Minibinder substitutions against an ABM domain-containing protein

Target, the ABM domain-containing protein: MIAVIFEVQVAEGKTSEYLDIASELKPLLSDIDGFISIERFQSLTNDSKVLSLSFWRDEEAIQEWRNLESHRFAQLKGRSGVFESYRLRVGGVIRDYGMDIRSEAPKDSIDAHG

Starting binder: SGFFSPRLKRQQRRFLEIIRRRLGPEVADRLERLFRRADPADPERARRLLARNADLLAEYSPEAAFYFMLIFMAQ

Backbone model:
């Protein structure tokens, strides 16, 4: 499972405009092969910082845009004045567990806290 | 996976409607022209045209460009 982490520093006073377009585009992701989920978060201490967290089955599901993203985004400046900066991270999920899904919980973590 | 025609056309139309409303008709018309030129029979050229759409969107909204790449370029 692959995590894609997209952080954006939004221009002052533009957070609502930035968030509105993504909410409308989100439903278009549901039918993509290998797409699992996406959620957006706003920082509690910096209300102009937005994080988009998405999960994907494997690297093949994201292969094409990963090859393009680093050079293309680095060359572009926002014409609308909506954003100041962004950062993108792609990583492998080492373990996936929760309150109701315990099969991948670390044994030493369970033993130490359990 | 739907096959190319009806599902992909519906996603393109829905995407363009949102862009037209949020970023304006000029941006949407430029994206639509590039979509029309993308030919599934020439996938390398199609990828280059889609990459130009992503670059165009990134000038207005990096999140819109990000979703464009996830929707149309992840496959």
């Amino acid at each position: 499972m692959i995590a894609v982490i997209f952080e954006v520093q939004v221009a002052e006073g533009k957070t609502s405009e930035y968030l509105d377009i993504a909410s409308e585009l989100k439903p278009l992701l549901s039918d993509i092969d290998g797409f699992i989920s996406i959620e957006r978060f706003q920082s509690l201490t910096n209300d102009s910082k937005v994080l988009s967290l998405s999960f994907w089955r494997d690297e093949e599901a994201i292969q094409e845009w990963r090859n393009l993203e680093s050079h293309r985004f680095a060359q572009l400046k926002g014409r609308s004045g909506v954003f100041e900066s962004y950062r993108l991270r792609v990583g492998g999920v080492i373990r996936d567990y929760g309150m109701d899904i315990r099969s991948e919980a670390p044994k030493d973590s369970i033993d130490a806290h359990g | 996976s739907g096959f190319f025609s009806p599902r992909l056309k519906r996603q393109q139309r829905r995407f363009l409607e949102i862009i037209r409303r949020r970023l304006g008709p000029e941006v949407a018309d430029r994206l639509e022209r590039l979509f029309r030129r993308a030919d599934p029979a020439d996938p390398e050229r199609a990828r280059r045209l889609l990459a130009r759409n992503a670059d165009l969107l990134a000038e207005y909204s990096p999140e819109a460009a990000f979703y464009f790449m996830l929707i149309f370029m992840a496959q």

However plausible they seem, all structures and binding effects here were computed, not measured.

1. R7K, F15I and E63G changed binder helices 1 and 4. Arg7 had grazed target Asp31, and Phe15 had rested on target Leu25 and Leu28. Glu63 had touched target Ala22, hydrogen-bonded to Tyr18 and formed a salt bridge with Arg40. The substitutions made predicted binding far weaker, with no reliable placement of the binder. Glycine probably sacrificed both polar links and helix stability, though its effect was not isolated.

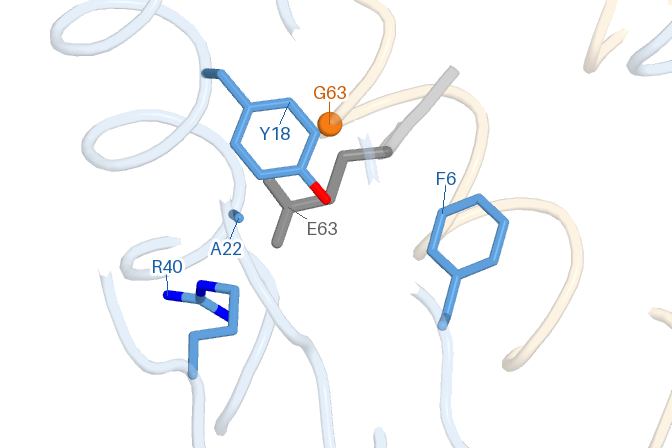
E63G, with the old residue gray, the new one orange and target Tyr18, Ala22 and Arg40 blue. Each close-up shows one of several predicted models, with close polar atoms joined by dashes; some don't hold up in repeat predictions, and the text doesn't count them.

2. I18M and I19R, in helix 1, accompanied E63D at the link to target Tyr18 and Arg40. Ile18 had contacted target Glu24 and Leu25, while Ile19 had brushed target Ile21. In predicted binding, this mutant was far inferior to the working design, still the starting sequence. No dependable complex emerged. Aspartate kept the charge but may have lacked glutamate's reach.

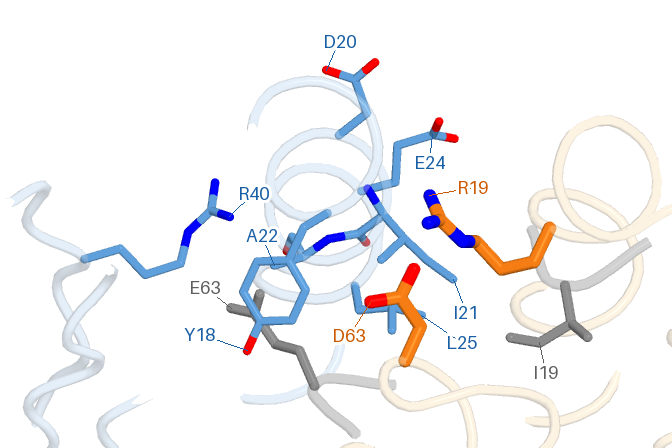
E63D and I19R overlaid on the earlier pose, near target Tyr18, Ile21 and Arg40.

3. R48E and A51G altered helix 3, and P62A helix 4. Arg48 had lacked a steady partner, Ala51 had touched target Arg72, and Pro62 target Tyr18 and Phe83. Predicted affinity improved over the working design, and all three were carried forward. Glu48 stayed unengaged, Gly51 grazed target Arg72, and Ala62 kept target Phe83. These sparser contacts did not explain the gain.

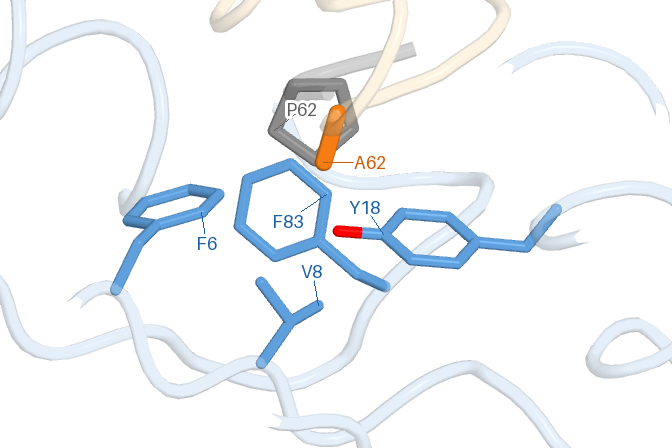
P62A beside target Tyr18 and Phe83.

4. Q11M and S61Y came with E63D. Gln11, in helix 1, had hydrogen-bonded to the target's Leu28 backbone, loop residue Ser61 had brushed target Ile21, and Glu63 had held target Tyr18 and Arg40. Computed affinity declined sharply, and the binder's position became uncertain. Shortening Glu63 was again a plausible cause.

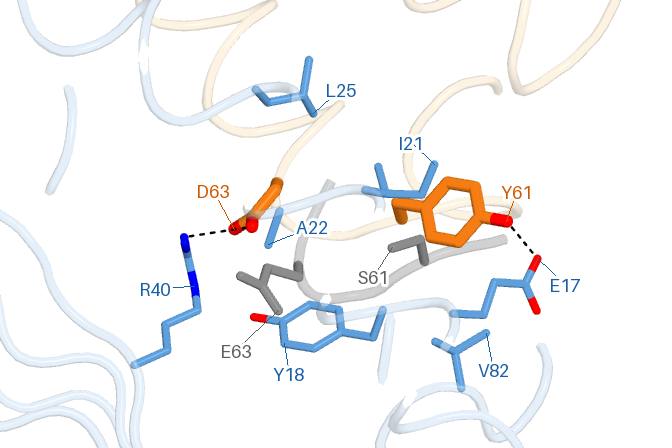
E63D and S61Y near target Tyr18, Ile21 and Arg40.

5. R14W, R21K and F66D came next. In helix 1, Arg14 had touched target Leu28 and Arg21 had paired with target Glu24; in helix 4, Phe66 had covered target strand residues Val4 and Phe6. Binding was expected to be much weaker than the working design's. No convincing pose formed, perhaps because burying aspartate against hydrophobic side chains is costly.

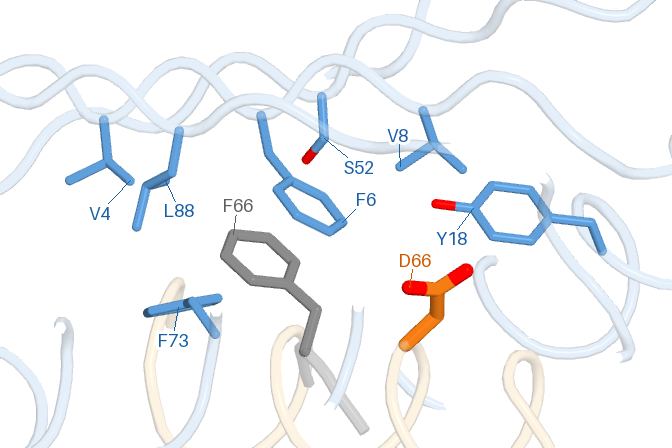
F66D overlaid on the earlier pose, near target Val4 and Phe6.

6. E48R, D55S and Y67I changed helices 3 and 4. Glu48 had no steady partner, Asp55 had formed a salt bridge with target Arg72, and Tyr67 had spanned target Ala22, Leu25, Lys26, Leu29 and Ile38. Per the model, the set probably impaired recognition severely, leaving no trustworthy complex. The missing carboxylate or a poor fit of branched isoleucine could have contributed.

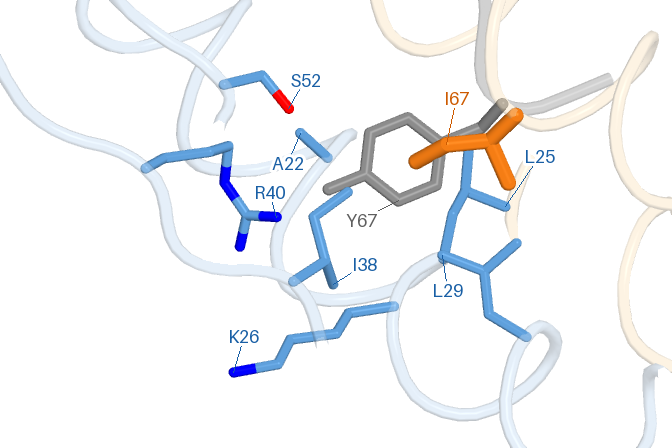
Y67I among target Leu25, Leu29 and Ile38.

7. I19Y and M69V replaced Ile19, which had skimmed target Ile21, and helix 4's Met69, which had leaned on target Phe73. They made modelled binding far weaker, without a reliable pose. Valine may have been too short, or tyrosine too bulky.

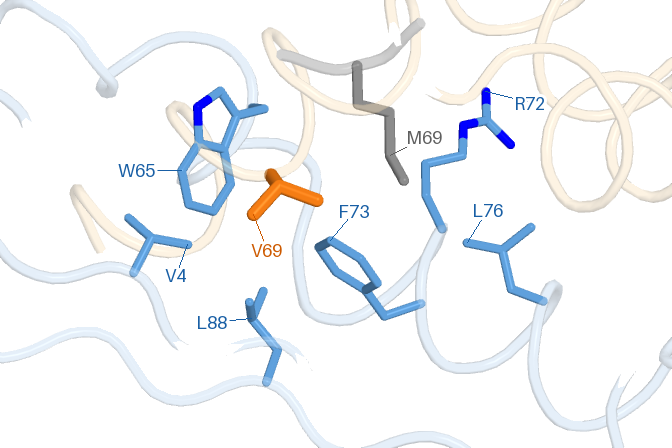
M69V overlaid on the earlier pose, near target Trp65 and Phe73.

8. R14K and L23F altered helix 1 residues that had touched target Leu28 and Ile21, respectively. In predicted binding, the mutant was about on par with the working design, and it was not kept. Both contacts survived, suggesting tolerance for similar chemistry. Binder Ile18 gained target Ile21, while binder Arg22 lost its packing against target Glu24 and binder Glu63 its hydrogen bond to target Tyr18.

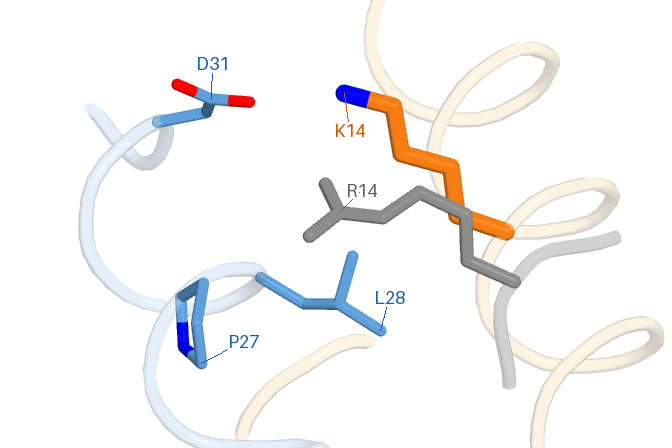
R14K near target Pro27, Leu28 and Asp31.

9. R22H, Y67M and A74S were combined. Arg22, in helix 1, had touched target Ile21 and paired with Glu24; Tyr67 had filled the patch around target Leu25; and Ala74, in the terminal loop, had met target Trp65. Predicted affinity improved, and all three entered the working design. His22 contacted target Asp20 and Ile21 and hydrogen-bonded to Glu24. Met67 kept target Leu25 and Leu29, and Ser74 lightly touched target Ile32, Trp56, Ala61 and Trp65. Flexible methionine plausibly suited the leucines, but no substitution could be credited alone.

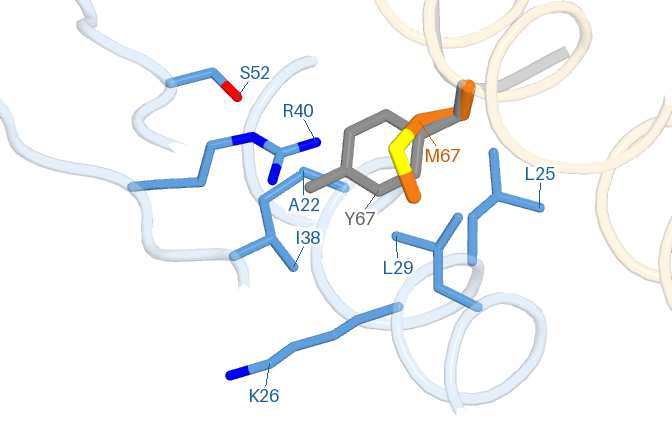
Y67M among target Leu25, Leu29 and Ile38.

10. S61Q and F66M replaced Ser61, which had grazed target Ile21 and Val82, and Phe66, which had contacted target Val4, Phe6 and Phe73. Computed affinity fell steeply. Gln61 reached target Tyr18, while Met66 met target Trp65 instead of the strand, and binder Met69 and Met73 lost contacts. The phenyl ring may have supported the surrounding packing.

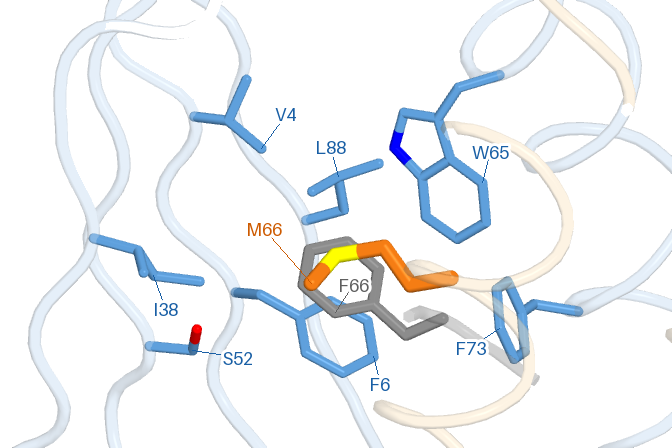
F66M near target Val4, Phe6 and Trp65.

11. R14K, R37E and A65M spanned helices 1, 2 and 4. Only Arg14 had a steady partner, target Leu28. Expected binding was far weaker than the working design's. Lys14 kept that contact, Glu37 made none, and Met65 reached target Leu76. Binder Phe66 lost target Phe73, and binder Met69 lost target Glu69. The contacts left the cause unclear.

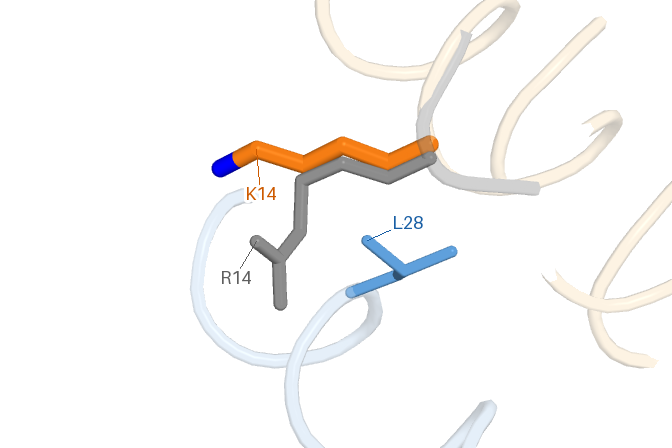
R14K beside target Leu28.

12. M69Y and S74Y replaced Met69, which had lain against target Trp65, Glu69 and Phe73, and Ser74, which had skimmed the target's Trp56 and Trp65 patch. Per the model, recognition probably suffered greatly. Tyr69 contacted target Trp65, Leu68, Arg72 and Phe73, and Tyr74 met target Trp56, Ile62 and Trp65. Despite these broad contacts, two large rings may have crowded the site.

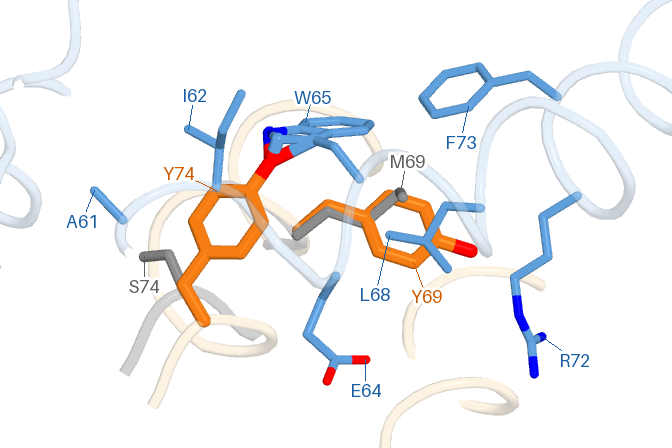
S74Y and M69Y near target Ile62, Trp65 and Phe73.

13. A65M and M73L changed helix 4, where Ala65 had lacked steady contact and Met73 had touched target Trp65 and Leu68. The pair made predicted binding stronger and was kept. Met65 met target Leu76, and Leu73 retained target Trp65. New hydrogen bonds linked the binder's Arg52 backbone to target Arg72 and binder Ser74 to target Trp65, suggesting better seating. Since A65M and R14K had now each been tolerated elsewhere, R37E became the likeliest suspect in mutant 11.

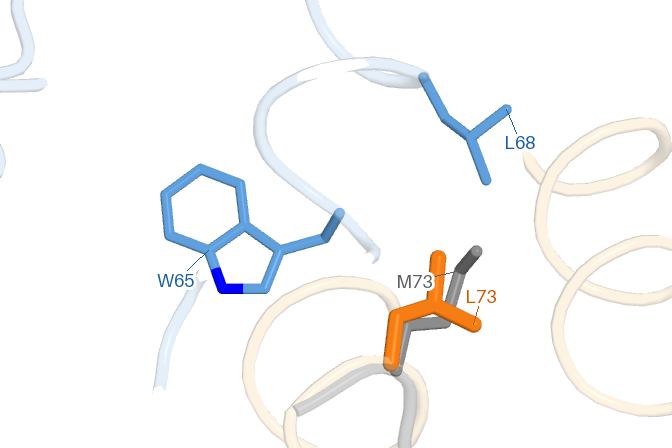
M73L beside target Trp65 and Leu68.

14. F15V and S74V replaced Phe15, which had covered target Leu25 and Leu28, and Ser74, which had touched target Trp56 and hydrogen-bonded to Trp65. The mutant was predicted to be a far poorer binder than the working design and could not be placed reliably. Valine offered neither a broad ring nor a hydroxyl, and either loss might have mattered.

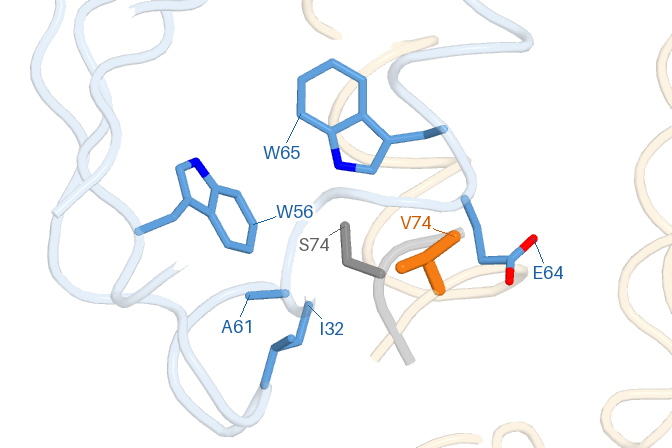
S74V overlaid on the earlier pose, near target Trp56 and Trp65.

15. R14A, D55A and L73F altered residues in helices 1, 3 and 4 that had contacted target Leu28, Leu76 and Trp65, respectively. Modelled affinity diminished versus the working design. Ala14 kept its partner, Ala55 only grazed its own, and Phe73 met target Glu64 and Leu68, with a backbone hydrogen bond to Trp65. Both hydrogen bonds gained in mutant 13 disappeared, possibly because the larger ring shifted the binder.

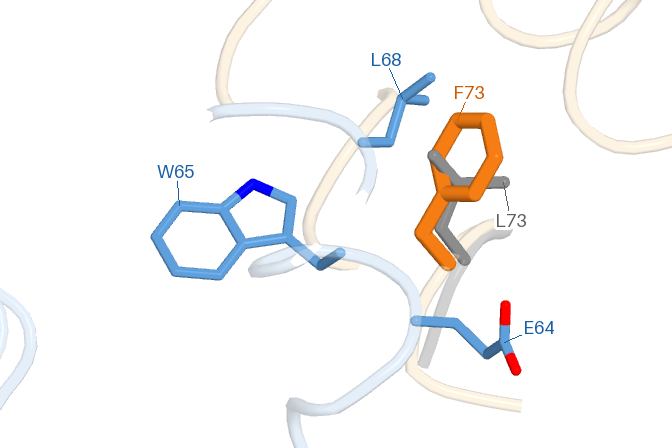
L73F beside target Glu64, Trp65 and Leu68.

16. Q11Y, G51D and F66Y followed. Gln11 had hydrogen-bonded to target Leu28 and the Gly51 backbone to target Arg72, while Phe66 had covered target Val4 and Phe6. Computed affinity dropped sharply, with no credible pose. Even an added hydroxyl may have been unwelcome at the hydrophobic strand, although the other substitutions confounded that reading.

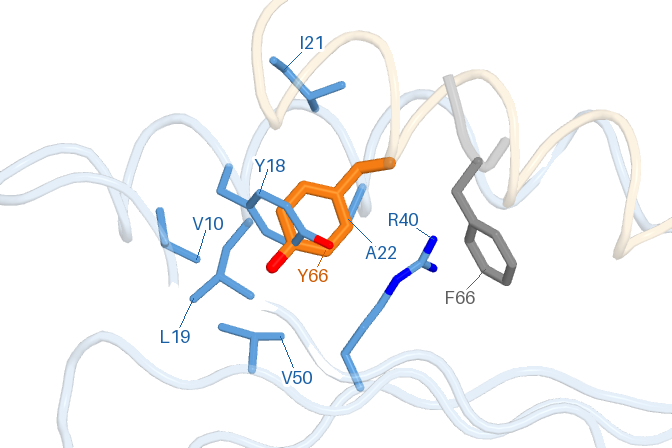
F66Y overlaid on the earlier pose, with target Tyr18, Ala22 and Arg40.

17. A58D and S74F replaced helix 3's Ala58, which had rested on target Leu76, and Ser74, the partner of target Trp56 and Trp65. Binding was expected to be much weaker than the working design's, and no dependable complex emerged. Charge against leucine and bulk beside the tryptophans were both plausible causes.

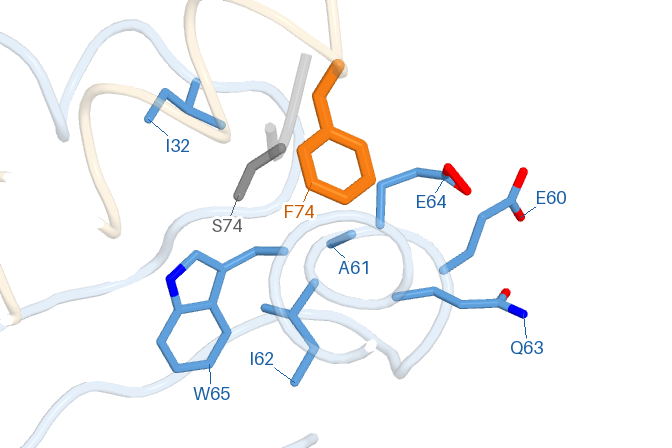
S74F near target Ile32, Ala61 and Trp65.

Mutant 13 was the best design, predicted to bind far better than the start. It carried R22H, R48E, A51G, P62A, A65M, Y67M, M73L and A74S.

Final binder: SGFFSPRLKRQQRRFLEIIRRHLGPEVADRLERLFRRADPADPERARELLGRNADLLAEYSAEAMFMFMLIFLSQ

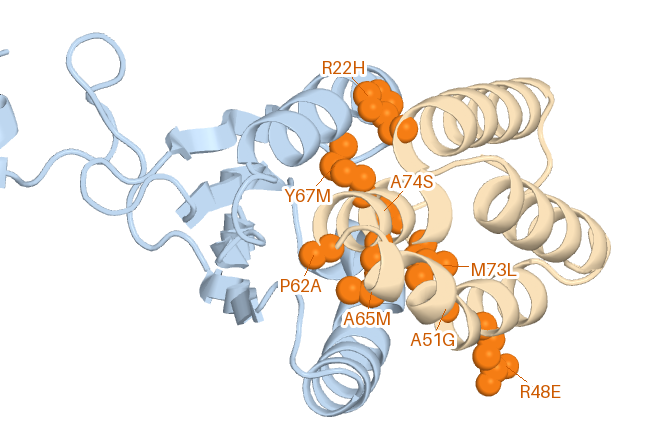
The final complex, with the target pale blue, the binder pale orange and the substituted side chains as orange spheres.

The predictions favored a largely hydrophobic helix 4: Phe66 on target Val4 and Phe6, Met67 and Ile71 around target Leu29, Met69, Leu70 and Leu73 around target Trp65, and Met65 on target Leu76. Binder Phe15 and Ile18 extended that surface over target Leu25. The favored polar links joined binder Glu63 to target Tyr18 and Arg40, binder Gln11 to the target's Leu28 backbone, binder Arg21 and His22 to target Glu24, and the binder's small Ser74 to target Trp65.

On the binder, the predictions argued against shortening Glu63, replacing Phe66 or Met69, shrinking Phe15, enlarging Ser74 or putting charge against hydrophobic patches. Every mutant combined substitutions, so these preferences remained inferences, best supported at positions 63, 66 and 74.